The binder covered a largely hydrophobic surface of the bacterial coenzyme PQQ synthesis protein D (PqqD), running from an aromatic helix across a groove to the N-terminal tail.

Target sequence: MRKPKAKVVSGNYMDKIPHIAENHEWRELDDGIVEVDMPHKGFYAKIAQKFFHKPAVSHIKLDKYGSVVWKNIDGERTIYDIVGKMNETFPEEESDMLKRVITFFSTLEMNKFVVLK

Starting binder, a 74-residue minibinder with three helices: DEEEEALVEEVLPGLRGRFNAAALQQMSSDDPVLGLPFEELAESDDPEARRRYREEAARQEREARAAVRELRAQ

Structure prediction before any mutation:
């Protein structure tokens, strides 16, 4: 069974410094899990709120791995530095950690949770 | 119907964003498909990722059309 193709990433991607985007409020829950607010904007959000009574803001609970990644976003650490922190925190997961962190940041950037500088 | 298709195209990005936001809840190590954003499912050669992509694409199409039809019924 083939695994999903890993995202091709240049060395320059690992040197980027993530910053939490404006207006993404977040909190740390008692179990160390991070919850991030995602405001819904745009055409579908209006329809969903008006006709389907969906909330204007979703509360996204990251898992234990994503919570540690998020808490290490300080506007100074590179993605490379954050992978290092993850390997220290979860040494049994080291073989796949780089790929997971890259995918996670790609998803954060697509949803505008972070900006990569 | 050209109007319906144009409105569906305006809805789809929001549905993709919601799918991708849900994917953020899983940085899974045990399932190579869980936690992948929609765009990575679309590009994968893995049979399970291909199946998941097809299912989610179909769901988004159905939801987009339902939302557009609800709007137009007003």

Binder helices 1 and 3 lay against the aromatic patch formed by target Phe43, Tyr44, Phe51 and Phe52. Binder Leu24 and Met27 occupied the groove, lined by target residues including Tyr65, Val69, Phe104 and Leu108. All structures and outcomes here came from computational prediction, with nothing measured in an assay.

The first mutant changed binder glutamine 26, a loop residue that only grazed target Asp63, to asparagine. Computed binding went up, and the mutation was kept. The shorter amide made the same marginal contact, so the contacts did not explain the gain.

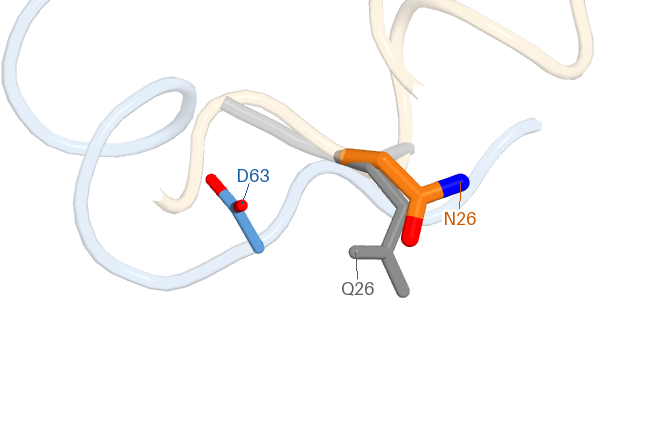
Glutamine 26 to asparagine beside target Asp63, with the old side chain gray, the new one orange and the target blue. In every panel, a dashed line is a polar contact in that particular model; the description keeps to bonds found in a majority of the models.

The next mutant combined glycine 35 to methionine, glutamate 39 to threonine and glutamate 63 to serine. Gly35 had brushed target Thr103, Glu39 had rested on target Met110, and Glu63 had formed a hydrogen bond to target Tyr44 and a salt bridge to Lys54. Computed binding fell sharply. No reliable complex was predicted, and the loss could not be assigned to any one mutation.

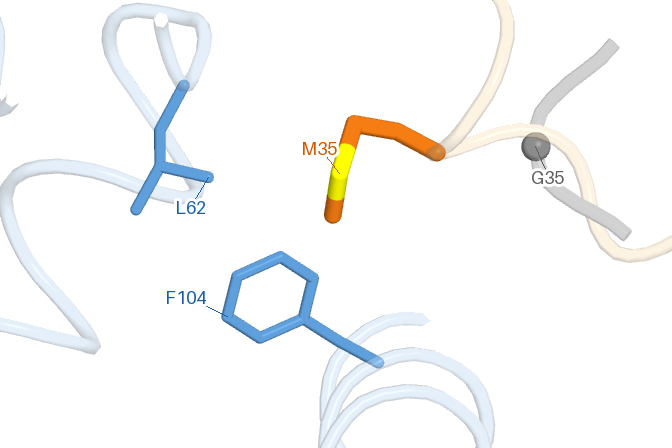
Glycine 35 to methionine, overlaid on the earlier pose near target Leu62 and Phe104.

Glycine 17 to glutamate, glutamate 40 to tyrosine and glutamate 63 to isoleucine were made together. The Gly17 backbone had bonded to target Asn111, Glu40 in helix 2 had scarcely reached target Thr103, and Glu63 in helix 3 had engaged target Tyr44 and Lys54. Computed binding rose, and all three joined Asn26 in the best design so far. Glu17 kept the backbone bond, Tyr40 packed against target Ala6 and Thr103 and hydrogen-bonded to Ser106, and Ile63 lay on target Tyr44. Binder Leu12 and Glu39 also gained contact with target Met1 and Ala6, respectively, while Gln25 lost a bond to the target Lys61 backbone. Added packing probably outweighed the lost polar contacts, though no single mutation could be credited.

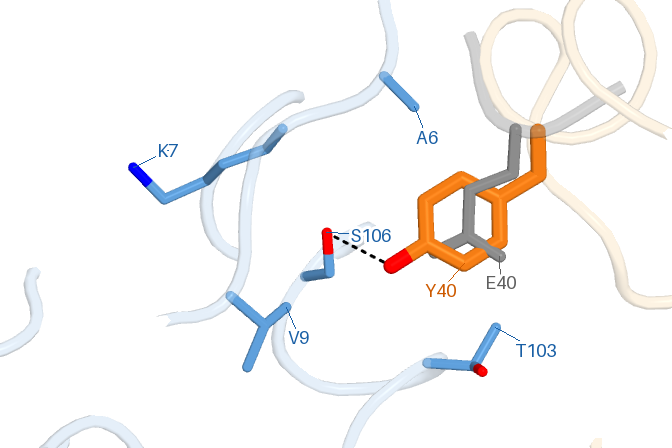
Glutamate 40 to tyrosine with target Ala6, Thr103 and Ser106.

In helix 1, arginine 18, which lay against target His40 and Tyr44, was changed to tyrosine. A large drop in computed binding followed. The ring kept both partners and added a hydrogen bond to His40, but binder Leu12, Arg16 and Phe38 lost packing against the target's tail. Accommodating the rigid ring may have shifted the binder.

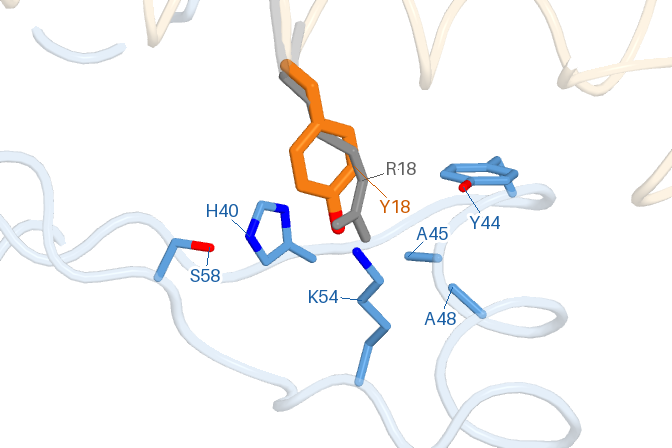
Arginine 18 to tyrosine with target His40 and Tyr44.

Another mutant carried arginine 16 to lysine, alanine 21 to isoleucine and glutamate 39 to methionine. Arg16 had held the target's Arg2 backbone and Pro4, Ala21 had faced target Met38 and Ile60, and Glu39 had spanned target Pro4 to Ala6 and Met110. Computed binding went down steeply, and the binder's placement became uncertain. Crowding at position 21 or a looser hold on the tail could have contributed.

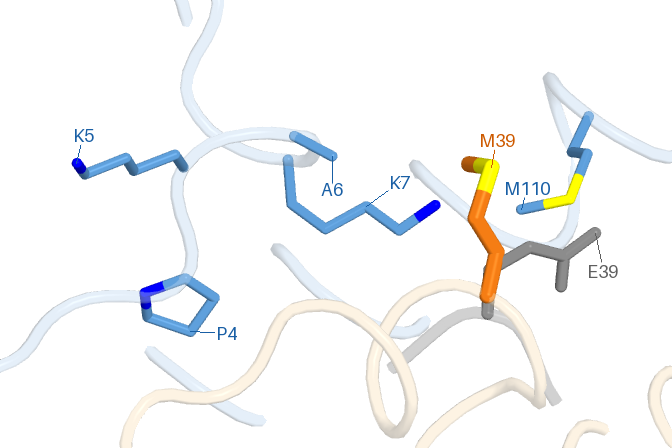
Glutamate 39 to methionine with target Pro4, Lys5, Ala6 and Met110.

Leucine 71 to phenylalanine altered a helix 3 residue that touched target Phe43. Computed binding went down. The ring also reached target Lys46, Ile47 and Phe51, yet packing against target Met1, Pro4 and Arg100 was reduced elsewhere. The local gain apparently came at the expense of the wider fit.

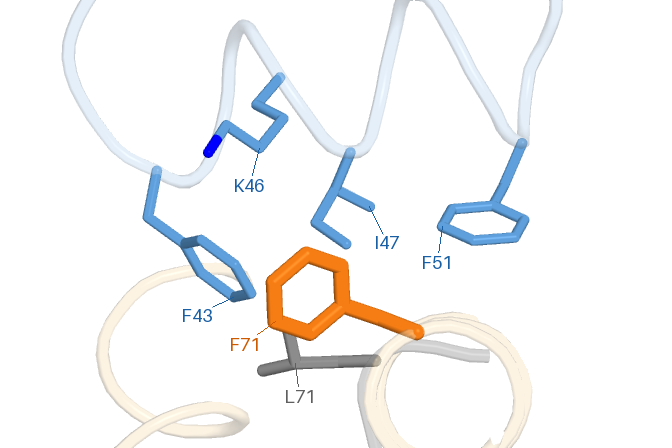
Leucine 71 to phenylalanine with target Phe43, Lys46, Ile47 and Phe51.

Proline 37, seated on target Thr107 and Met110 just before binder helix 2, was mutated to isoleucine. This lowered computed binding greatly and left no dependable pose. Since both residues are nonpolar, proline's compact shape or its restraint on the backbone probably mattered.

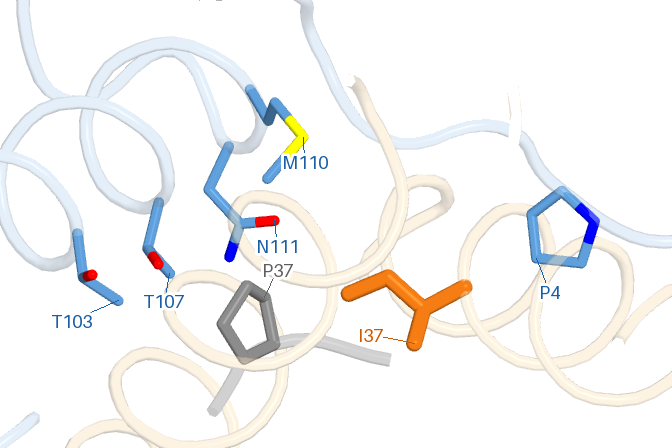
Proline 37 to isoleucine, overlaid on the earlier pose near target Thr107 and Met110.

Alanine 67 to lysine replaced a helix 3 methyl group that touched target Tyr44 and Phe52. Computed binding dropped markedly, with no well-defined complex. A long, charged side chain was likely hard to accommodate among these aromatic rings.

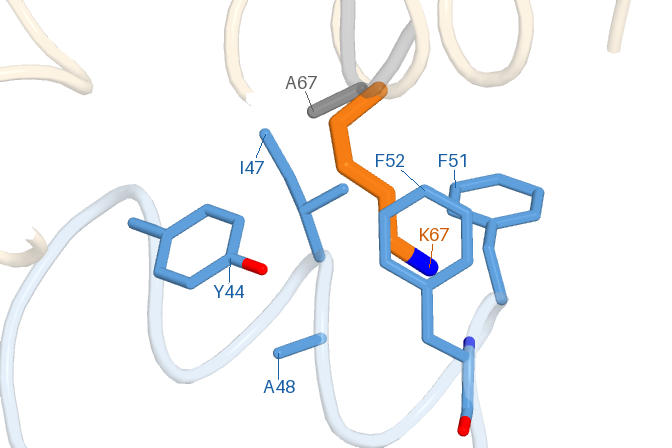
Alanine 67 to lysine, overlaid on the earlier pose near target Tyr44, Phe51 and Phe52.

Leucine 24 to asparagine came with serine 28 to alanine and alanine 42 to proline. Leu24 had nestled among target Phe104, Thr107, Leu108 and Phe113, while the Ser28 and Ala42 backbones had bonded to target Asp63 and Lys3, respectively. The fall in computed binding was large, and the binder could not be placed reliably. Asparagine may have suited the hydrophobic groove poorly, and proline may have distorted helix 2.

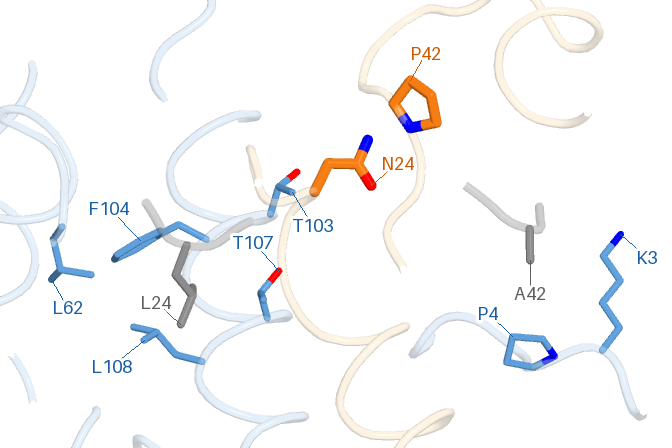
Leucine 24 to asparagine and alanine 42 to proline, overlaid on the earlier pose near target Lys3, Pro4, Phe104 and Leu108.

Glutamate 17 to leucine, alanine 21 to serine and glutamine 74 to threonine followed. Glu17 had bonded through its backbone to target Asn111, Ala21 had met target Met38 and Ile60, and Gln74 had skimmed target Phe51. Computed binding went far down. Leu17 touched target Met38 and Asn111 without the hydrogen bond, Ser21 kept its neighbours, Thr74 had no stable partner, and tail contacts thinned. The lost bond and a hydroxyl on a nonpolar surface were both plausible costs.

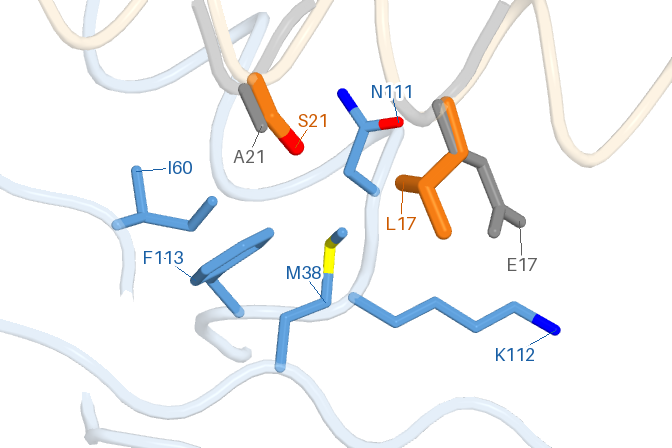
Alanine 21 to serine and glutamate 17 to leucine with target Met38, Ile60 and Asn111.

Methionine 27 to serine was combined with alanine 42 to histidine and glutamine 74 to asparagine. Met27 had reached from its loop to target Tyr65, Val69, Arg100, Val101 and Phe104. Ala42 had contacted target Lys3 and Pro4, and Gln74 had grazed target Phe51. Computed binding declined steeply. Ser27 kept its backbone bonds and added hydrogen bonds to target Asp63 and Gly66, but lost the packing. His42 touched target Lys3 without bonding, and Asn74 rested on target Phe51. The new polar contacts probably could not compensate for a vacated hydrophobic pocket.

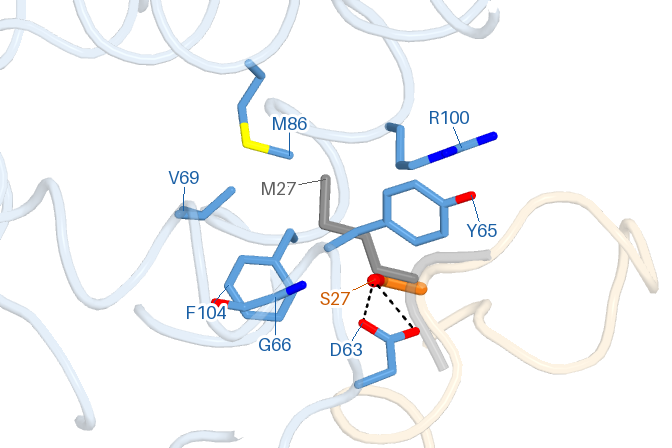
Methionine 27 to serine with target Asp63, Tyr65, Gly66 and Phe104.

A further mutant comprised glutamate 10 to isoleucine, methionine 27 to isoleucine and glutamate 39 to tyrosine. On the target, Glu10 had touched Phe43, Met27 the groove, and Glu39 the tail and Met110. Computed binding was much lower, and no trustworthy pose emerged. Branched isoleucine may have lacked methionine's reach, although its effect was not isolated.

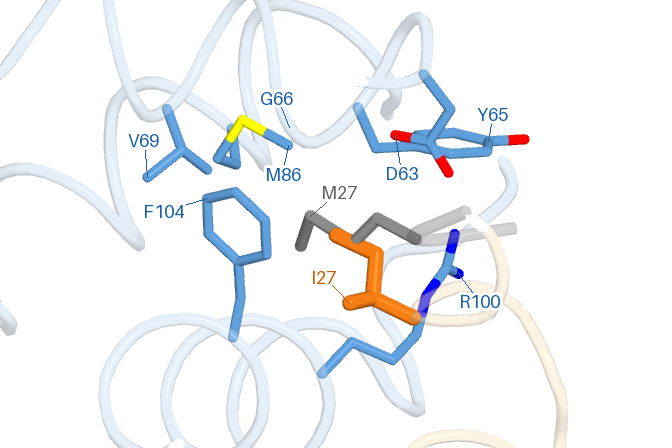
Methionine 27 to isoleucine with target Tyr65, Val69, Arg100 and Phe104.

Helix 1 then received valine 11 to serine, leucine 24 to aspartate and glutamine 25 to phenylalanine. Val11 had lain on target Phe43 and Tyr44, Leu24 in the groove, and Gln25 on target Ile60. Computed binding fell heavily, leaving the complex unresolved. Placing a charge in the groove was a likely cost, perhaps compounded by reduced hydrophobicity at position 11.

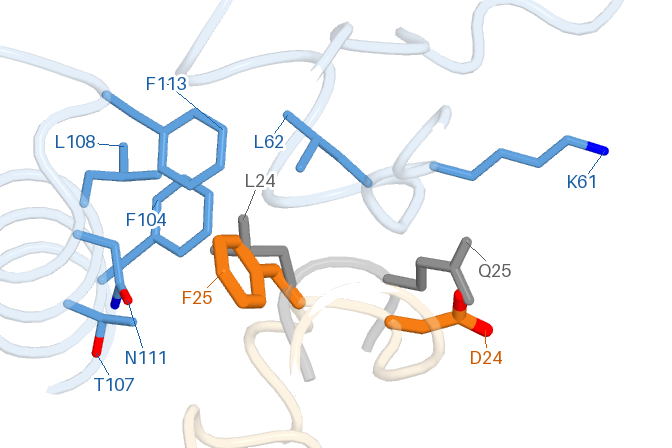
Glutamine 25 to phenylalanine and leucine 24 to aspartate with target Lys61, Phe104, Leu108 and Phe113.

Glutamine 25, the neighbour of target Ile60, was next changed on its own to serine. Computed binding went down substantially. Ser25 hydrogen-bonded to the target Lys61 backbone but no longer covered Ile60, and binder Leu12, Arg16 and Ala42 lost tail contacts. Glutamine's longer chain seemed to be worth more than the new bond.

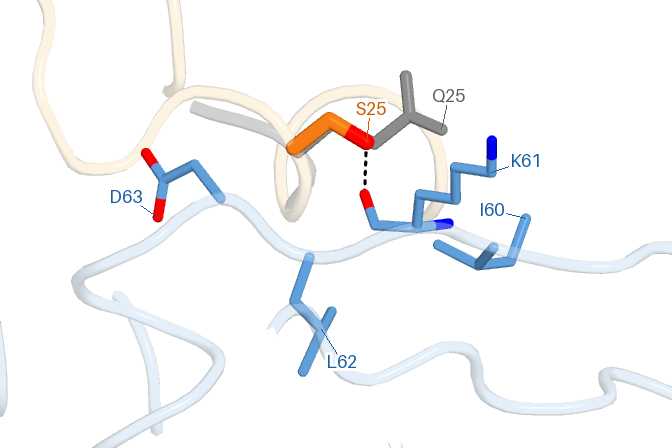
Glutamine 25 to serine with target Ile60 and Lys61.

Glutamate 10 to tryptophan and glutamate 17 to glutamine accompanied alanine 67 to lysine. The original residues had contacted, in turn, target Phe43, Asn111, and the Tyr44 and Phe52 pair. Computed binding dropped sharply, without a credible pose. Lys67 had done the same alone, so little could be learned about the other mutations.

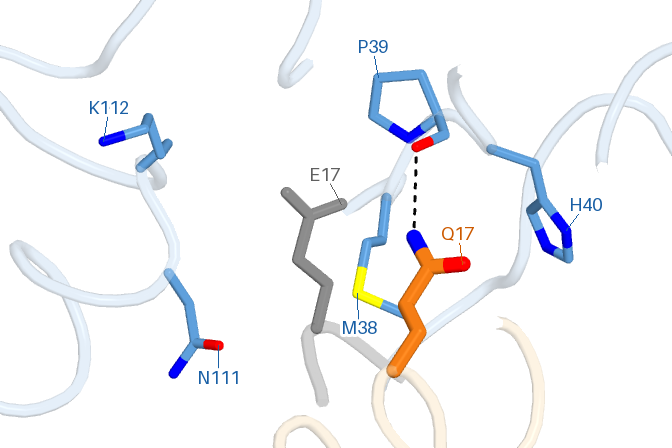
Glutamate 17 to glutamine with target Met38, Asn111 and Lys112.

Leucine 12 to histidine, methionine 27 to glutamine and proline 37 to serine were tested together. Leu12 had touched target Met1, Met27 had filled its pocket, and Pro37 had sat on target Thr107 and Met110. The mutant lost much computed binding and had no settled position. Each mutation made a nonpolar contact residue more polar, which probably weakened packing.

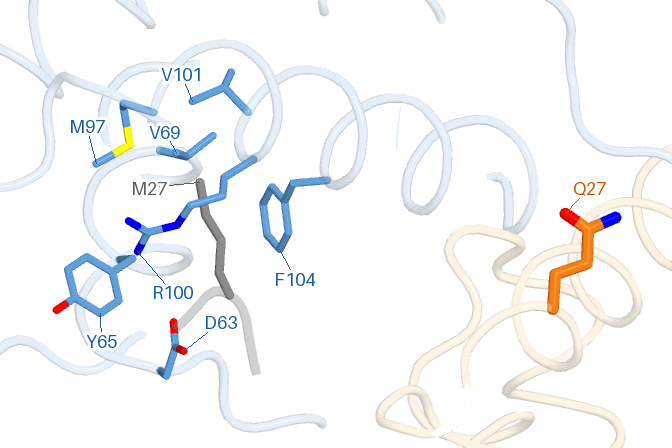
Methionine 27 to glutamine, overlaid on the earlier pose near target Tyr65, Val69, Val101 and Phe104.

The next combination was leucine 36 to phenylalanine, isoleucine 63 to valine and glutamate 70 to aspartate. Loop residue Leu36 had brushed target Thr103, Ile63 had covered target Tyr44, and Glu70 had lain along target Phe51 and Phe52. Computed binding decreased greatly. Phe36 packed against target Lys3, Pro4 and Thr103, but Val63 and Asp70 made no lasting contact, and Met27 lost its backbone bond to target Arg100. The shorter helix 3 side chains apparently failed to reach the aromatic patch.

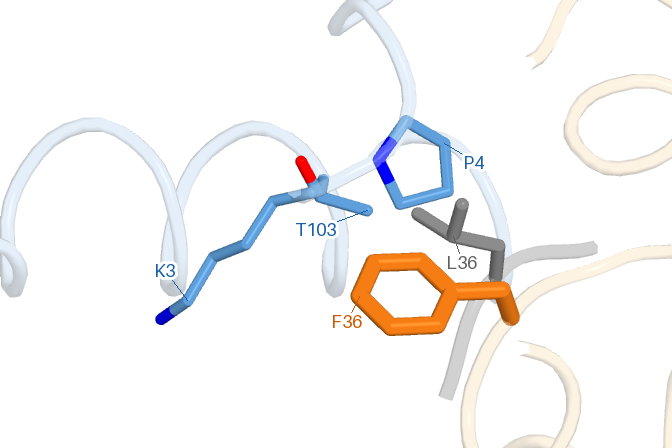
Leucine 36 to phenylalanine with target Lys3, Pro4 and Thr103.

Valine 11 to arginine was joined by alanine 42 to serine and alanine 67 to glutamate. Val11 and Ala67 had both met the aromatic patch around target Tyr44, and Ala42 had contacted target Lys3 and Pro4. Computed binding went down by a wide margin, and the predicted arrangement was unreliable. Larger, charged residues facing the patch were a likely cause, consistent with the result for Lys67.

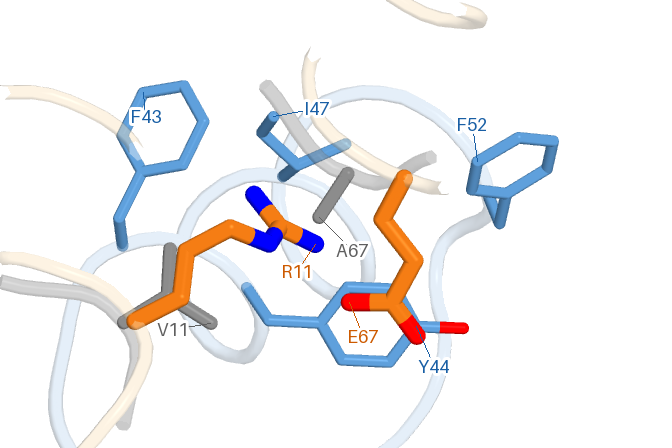
Valine 11 to arginine and alanine 67 to glutamate with target Phe43, Tyr44, Ile47 and Phe52.

Arginine 16 to leucine was made alongside alanine 66 to isoleucine and glutamine 74 to tyrosine. Arg16 had bonded to the target Arg2 backbone and leaned on Pro4, whereas Ala66 and Gln74 had hardly touched target Phe52 and Phe51. Computed binding fell steeply, with no clear pose. Leucine cannot make arginine's side-chain hydrogen bonds, but added bulk near the aromatic patch could also have been responsible.

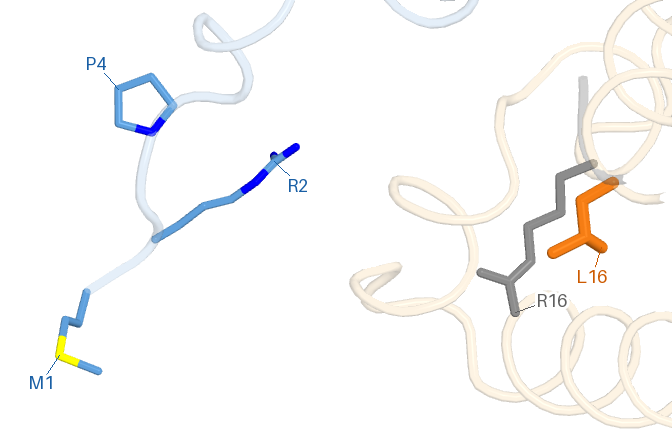
Arginine 16 to leucine with target Met1, Arg2 and Pro4.

The best design overall was the third mutant, carrying glycine 17 to glutamate, glutamine 26 to asparagine, glutamate 40 to tyrosine and glutamate 63 to isoleucine. Its computed binding was far above that of the starting binder, and its interface was predicted with confidence.

Final binder sequence: DEEEEALVEEVLPGLRERFNAAALQNMSSDDPVLGLPFEYLAESDDPEARRRYREEAARQERIARAAVRELRAQ

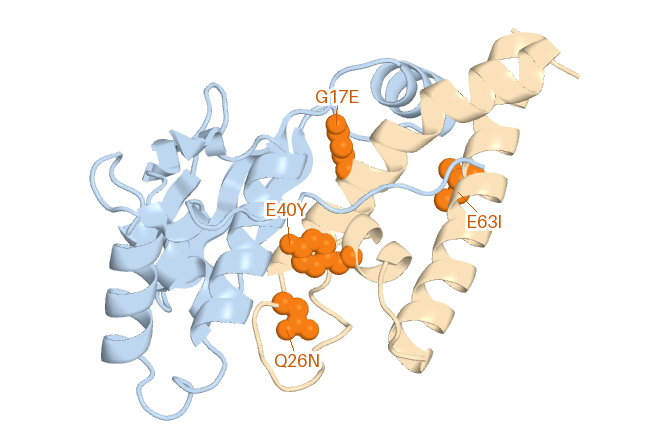
The final complex, with the target pale blue, the binder pale orange and side chains that differ from the start as orange spheres.

Against PqqD, the predictions favored a binder that filled the groove around target Phe104 with hydrophobic side chains, here Leu24 and Met27, although these were only ever mutated alongside other positions. Single mutants supported arginine at binder position 18, glutamine at 25, asparagine at 26, proline at 37, alanine at 67 and leucine at 71. Combined mutants suggested that the aromatic patch preferred nonpolar residues at 11 and 63, with sufficient reach at 63 and 70. They also pointed to a tyrosine at 40, able both to pack and to bond with target Ser106.

The predictions disfavored polar residues in the groove, long charged residues at position 67, and new hydrogen bonds or larger rings gained at the cost of existing packing. Every lower-ranked mutant with a defined pose lost the packing of binder Leu12 and Arg16 against target Met1 and Pro4, whether as a cause or a symptom. The favored design held the groove, the aromatic patch and the tail at once.